User: The target is a bacterial anti-sigma factor antagonist: MSKFKIIQISQQNDVAILTLQERRIYMNKSEQLREELTHFLHRGDKKIVVDLSKVNVMNSAGLGALIALQNEVDKRKGQLIIAGLQPLMQEIFDRMRLEQLFKIEKDVPAALRALQA

The starting design is a 72-residue minibinder: PSVLERLVRALERAVRNGNIREAARAMRELAREIKRSEDEEEKEKALDEVVDAVESSGSSRLQRLLVRLFEF

Predicted starting complex, target first:
């Protein structure tokens, strides 16, 4: 099975950029996202930007996959930034208070600047 | 047409007509019927169409309702 169908991985310097290619992460797509993030974690990256600019909506299982990613990045003393929340995703993040768990930037360039301190 | 198909069309009509109350009623019925459905393809299609209708409405009220009602 191909390891990455939802996630496109690119690199800028020491930062991995995970771009989610699906507009909607629910039903079986949320399980697929969890599997792909688990595979990604084997790379050992410590600086990660998750680009959600193409994602319209995500269910709680998909959000759980992102929370699990944050936890693993924390264990390796890395940094994770969420970038590019669309309006419906912002409503979801607000309702679930996810700004308390994630660092959020407007877009990928802003996230990259935040990681280059 | 299935129950889900009829409800999606009712939602789409209400959105086109600017009738937010009617759209909200259709969304509540859709949330219940999607939860009951055992046909995963039908559920996913209906969810996609509900999200499309809510987006096209431009209504923050319907967006907030979508987040409350649907456990997708």

Where do they meet?

Advisor: Binder helix 3 lies against target loop residues including R23, R24, Y26 and M27. Helix 4 meets the target's helical L88, E91, I92 and R95. All structures and outcomes here are computational predictions, plausible but not measured. Each round is compared with the baseline, the best design so far.

User: What does L66K do to the binder?

Advisor: It is expected to hurt. L66 in helix 4 rests against the target's L88, and with lysine the model cannot place the binder reliably. A charge probably suits that greasy contact poorly.

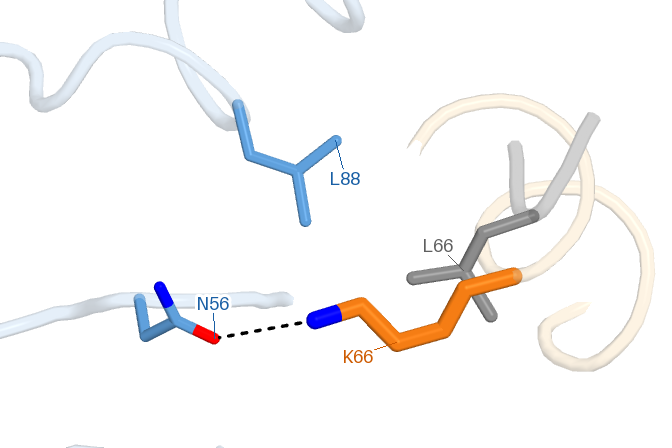
L66K near target N56 and L88, with the old side chain gray, the new one orange and target residues blue. In every panel, a dashed line is a polar contact in that particular model; the description keeps to bonds found in a majority of the models.

User: What about D52G, E55K and V67I together?

Advisor: The modelled interaction gets much weaker, with no dependable placement. In the baseline, D52 and E55 in helix 3 pair with the target's arginines, while V67 touches its E91, I92 and R95. Removing one acid and reversing the other's charge may be responsible, but no substitution is isolated.

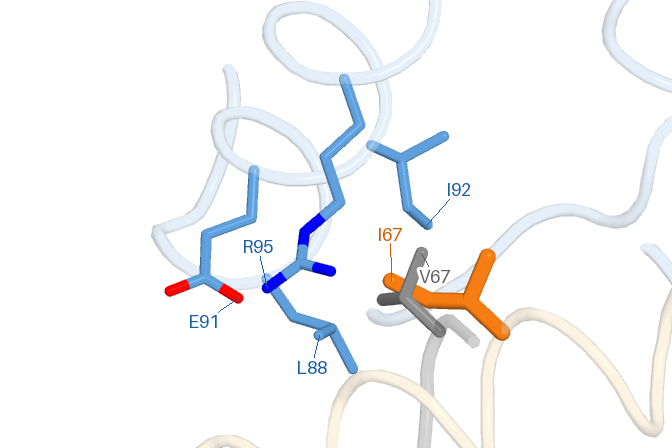
V67I beside target L88, E91, I92 and R95.

User: And R68P in helix 4?

Advisor: That comes out ahead in the prediction and becomes the baseline. Arginine lies against the target's R95, whereas proline makes no lasting contact. Binder F70 now meets target Y26, and binder E55 pairs with target R24. Relief from adjacent positive charges could explain the gain.

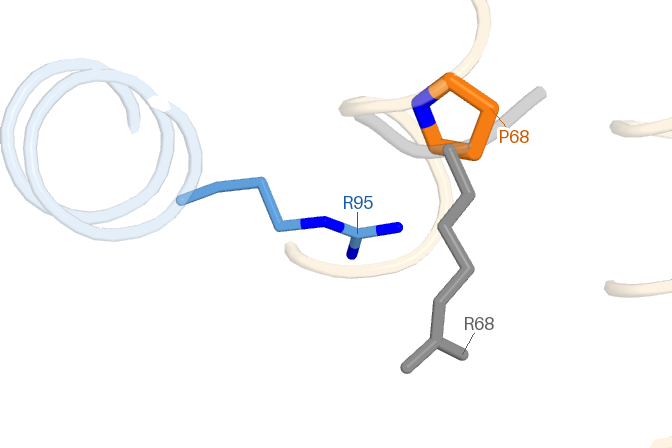
R68P near target R95.

User: How do D48L, Q63M and F72S fare?

Advisor: They are expected to hurt badly, leaving the binder's position uncertain. In the baseline, D48 hydrogen-bonds to the target's R24 and Y26, while Q63 only grazes its P87 and L88, and F72 its S60. Leucine's nonpolar side chain makes D48L a suspect, though unproven.

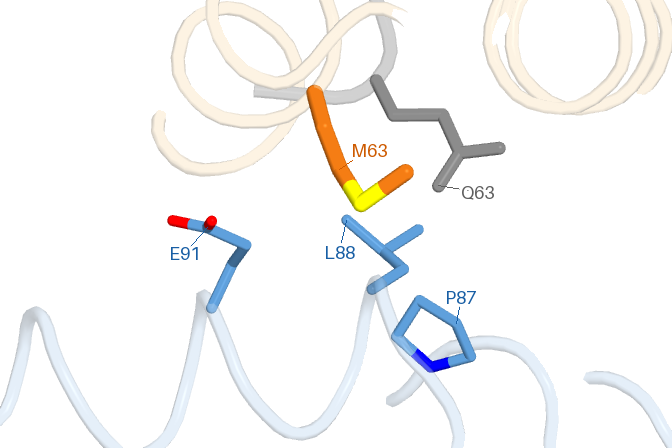
Q63M beside target P87, L88 and E91.

User: What happens with L47R?

Advisor: The design falls far behind in the prediction. This helix 3 leucine nestles against the target's Y26 and M27, and arginine yields no trustworthy arrangement. The patch seems to need a nonpolar partner.

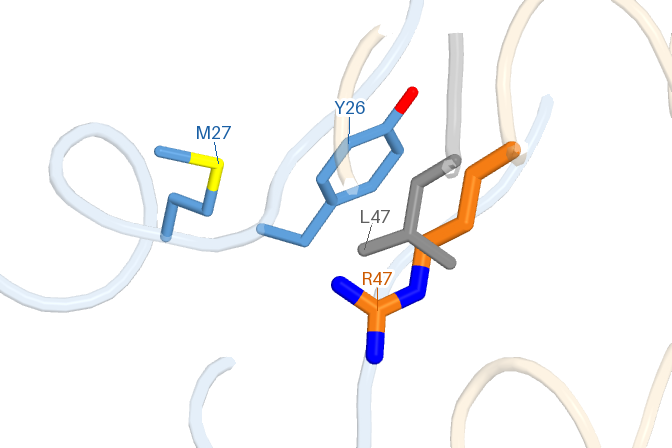
L47R beside target Y26 and M27.

User: And F72L, at the binder's tip?

Advisor: The prediction hardly moves. Phenylalanine brushes the target's S60, while leucine settles against S60 and M96. That added contact brings no clear gain, so the baseline stays.

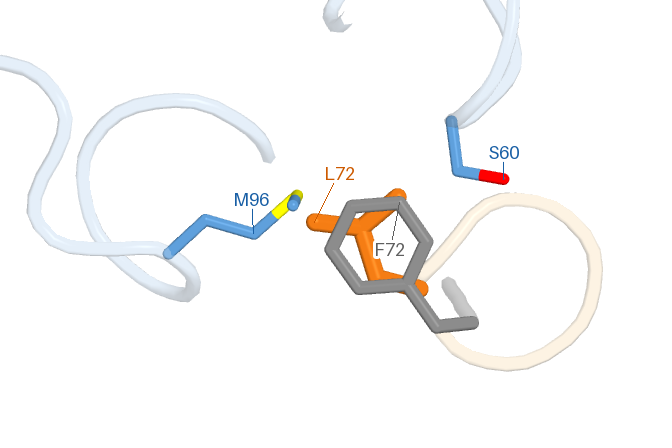
F72L beside target S60 and M96.

User: What of E40D with E71R?

Advisor: The pair is expected to make little difference and is not kept. Either acid at binder position 40 touches target M27. Position 71 trades a salt bridge with target R95 for a backbone hydrogen bond with target S60, suggesting that bridge is dispensable.

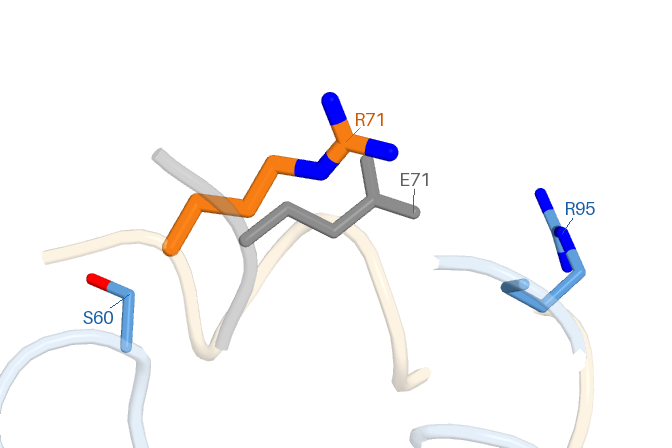
E71R near target S60 and R95.

User: How about E40Y and D52R?

Advisor: The modelled interaction gets weaker. Tyrosine keeps the contact with target M27 and adds hydrogen bonds to its neighbour N28. But where D52 pairs with the target's R24, arginine brings a like charge close, and that repulsion may outweigh the new bonds.

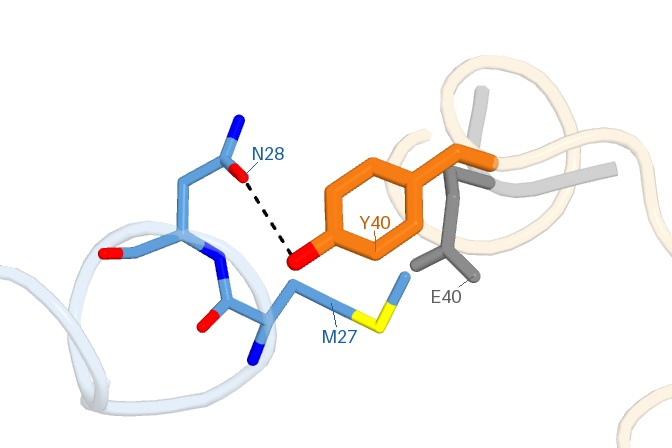
E40Y beside target M27 and N28.

User: What do E44W, F70N and F72N do?

Advisor: Together they come out behind in the prediction. W44 spreads beyond target M27 to Y26, N28 and K29, and both asparagines make hydrogen bonds involving backbone. However, position 70 gives up its packing against the target's Y26 and V57, possibly the more valuable contact.

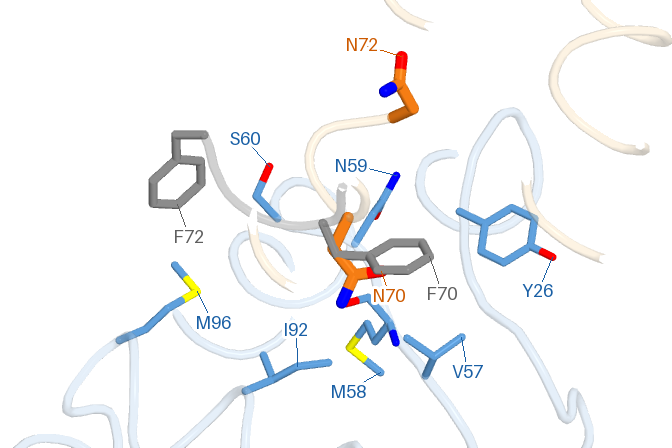
F70N and F72N among target Y26, V57, M58, N59, S60, I92 and M96.

User: And V3E, F70M and F72L?

Advisor: These are expected to help, and all enter the baseline. M70 retains phenylalanine's contacts with the target's Y26, V57, N59 and S60 and adds M58, perhaps through flexibility. Position 3 stays clear of the target, and L72 merely skims its S60. F72L alone is neutral, so methionine is a plausible but unconfirmed contributor.

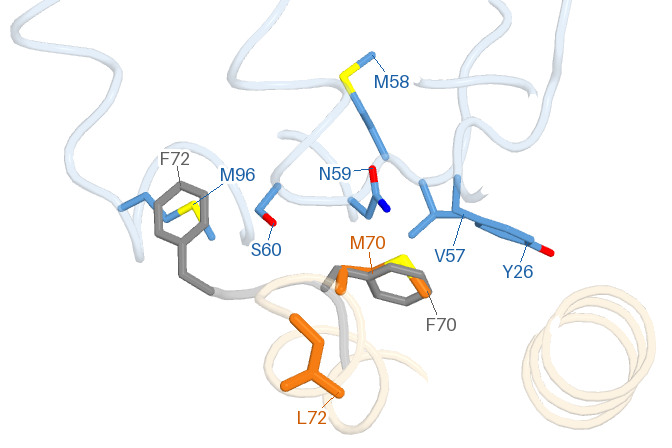
F70M and F72L among target Y26, V57, M58, N59, S60 and M96.

User: What does L65A do?

Advisor: It weakens the modelled interaction. Neither side chain at this helix 4 position has a persistent target contact, so the interface offers no explanation.

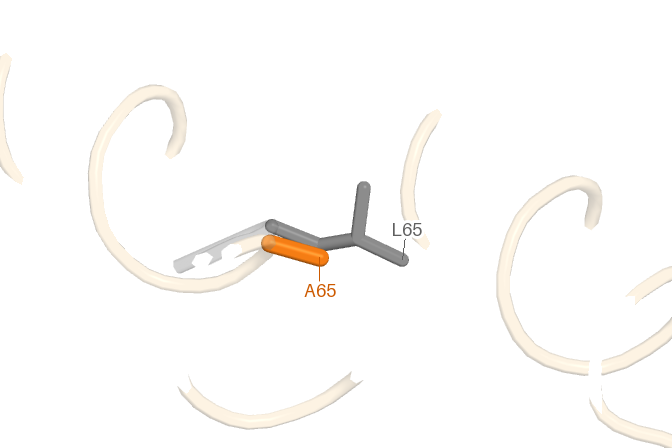
L65A, with no target residue close enough to draw.

User: What about I34V, E40N and E55V?

Advisor: The combination is expected to hurt. Position 34 in helix 2 stays off the target, and N40 still touches its M27. Position 55 loses salt bridges to target R23 and R24 and a hydrogen bond to N56, while valine barely reaches target L88. The cost cannot be assigned to one substitution.

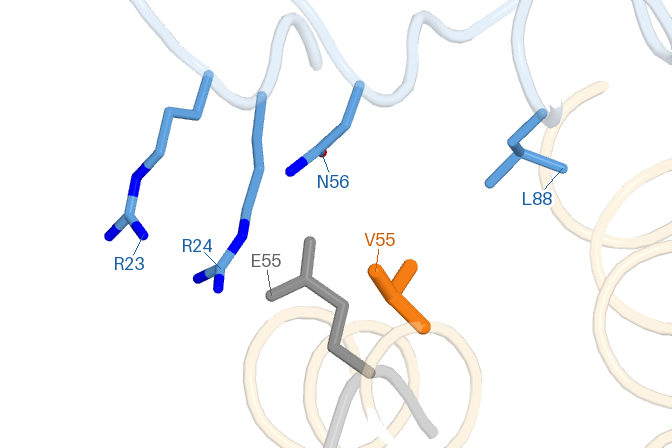
E55V near target R23, R24, N56 and L88.

User: And Q63M with E71L?

Advisor: The modelled interaction gets stronger, making this the baseline. Glutamine only glances off the target's N56 and L88, whereas M63 sits against P87 and L88. L71 exchanges the salt bridge to target R95 for packing against S60 and M96. Both appear to supply nonpolar cover for nonpolar surface, so Q63M's earlier showing may reflect its companions.

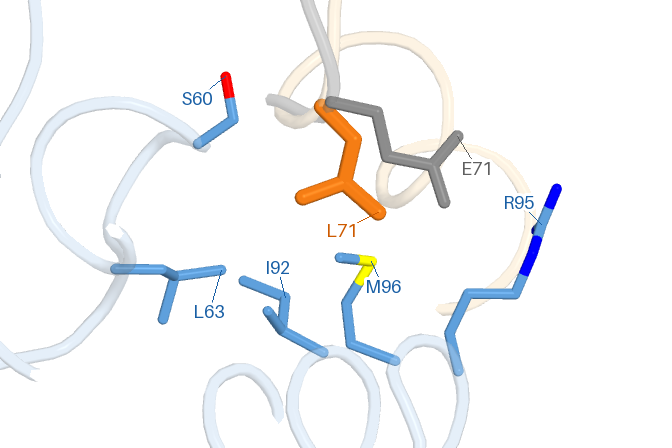
E71L among target S60, L63, I92, R95 and M96.

User: What does E40N do alone?

Advisor: The prediction is essentially level, and the baseline stands. Asparagine touches the target's M27 as glutamate does, so the charge seems unimportant here.

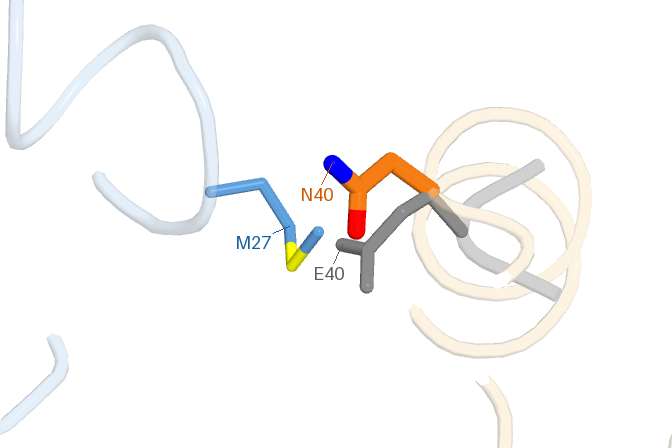
E40N beside target M27.

User: How do E41A and E55V fare?

Advisor: They come out ahead in the prediction and are carried forward. Position 41 has no regular target contact either way. V55 gives up the salt bridges to target R23 and R24 but now leans on L88. The newly nonpolar M63, also on target L88, may make valine a better fit than before, although E41A could contribute.

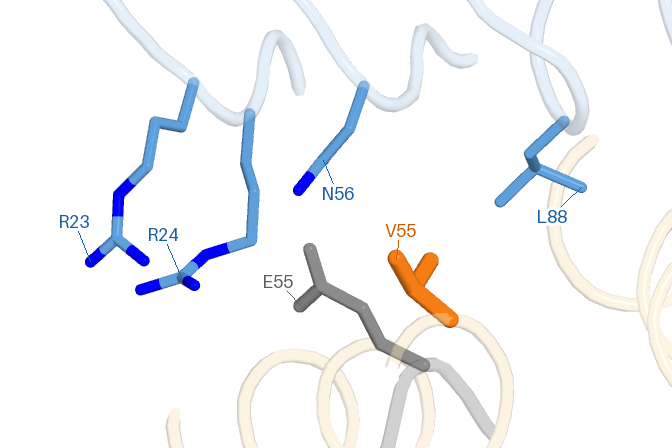
E55V near target R23, R24, N56 and L88.

User: And L65A on this baseline?

Advisor: Little change is expected, and it is not adopted. Again neither residue engages the target, so its earlier cost apparently depends on the surrounding sequence.

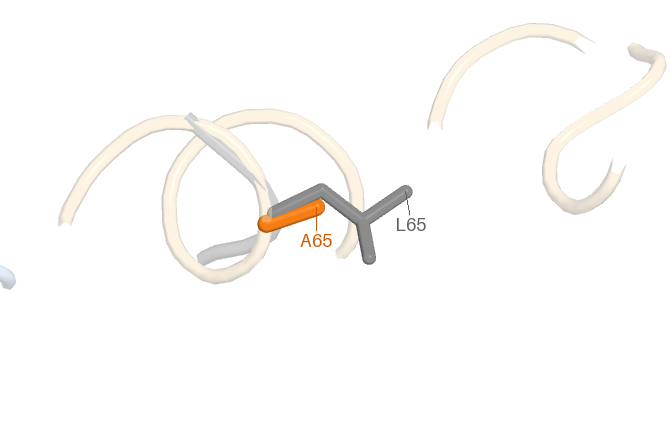
L65A, with no target residue within drawing range.

User: What about S56D in helix 3?

Advisor: The modelled interaction stays about the same, and the baseline is unchanged. Neither serine nor aspartate holds a target contact, leaving the new charge without a partner there.

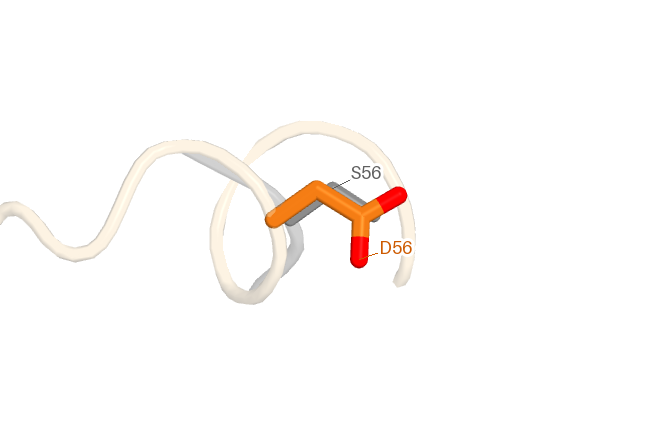
S56D, with no target residue near enough to show.

User: And A26V, K35Q and E40N?

Advisor: They finish roughly even in the prediction and are not retained. Binder positions 26 and 35, in helix 2, remain off the interface, and N40 preserves the contact with target M27.

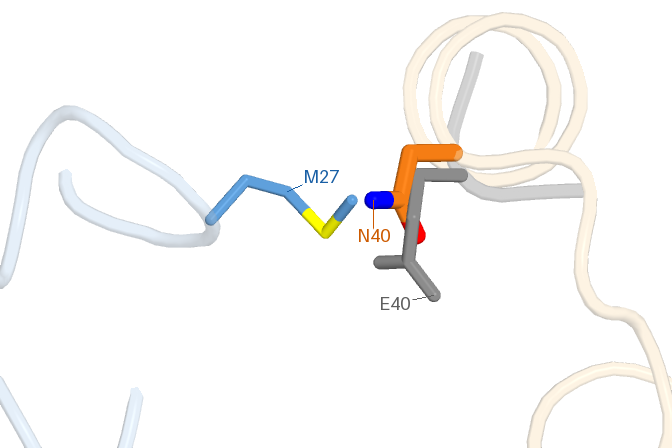
E40N next to target M27.

User: Which design is best overall?

Advisor: The one carrying V3E, E41A, E55V, Q63M, R68P, F70M, E71L and F72L. It comes out far ahead of the start in the prediction, with a confidently modelled interface.

Its sequence is: PSELERLVRALERAVRNGNIREAARAMRELAREIKRSEDEAEKEKALDEVVDAVVSSGSSRLMRLLVPLMLL

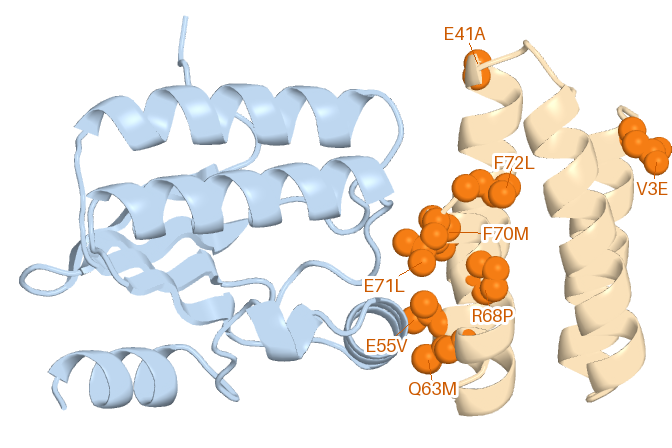
The final complex, with the target pale blue, the binder pale orange and side chains that differ from the start as orange spheres.

User: So what does this target want from a binder?

Advisor: The predictions favor broad nonpolar contact alongside a small acidic anchor. Binder L47 and M70 cover the target's Y26, and V51 and M70 its V57. Binder V55, M63 and L66 gather around target L88, V67 meets target I92, and L71 reaches target M96. These positions appear to suit hydrophobic side chains.

For the anchor, the predictions favor keeping D48 and D52 opposite the target's R24, with D48 also hydrogen-bonding to target Y26. Binder R64 pairs with target E91, though its importance is untested. The salt bridges from positions 55 and 71 seem expendable, and position 40 tolerates aspartate or asparagine.

The predictions disfavor positive charge at binder positions 47 or 66, and favor proline over arginine at 68, beside target R95. Less certainly, since these changes come in groups, they argue against removing the acids at 48 and 52 or making position 70 polar.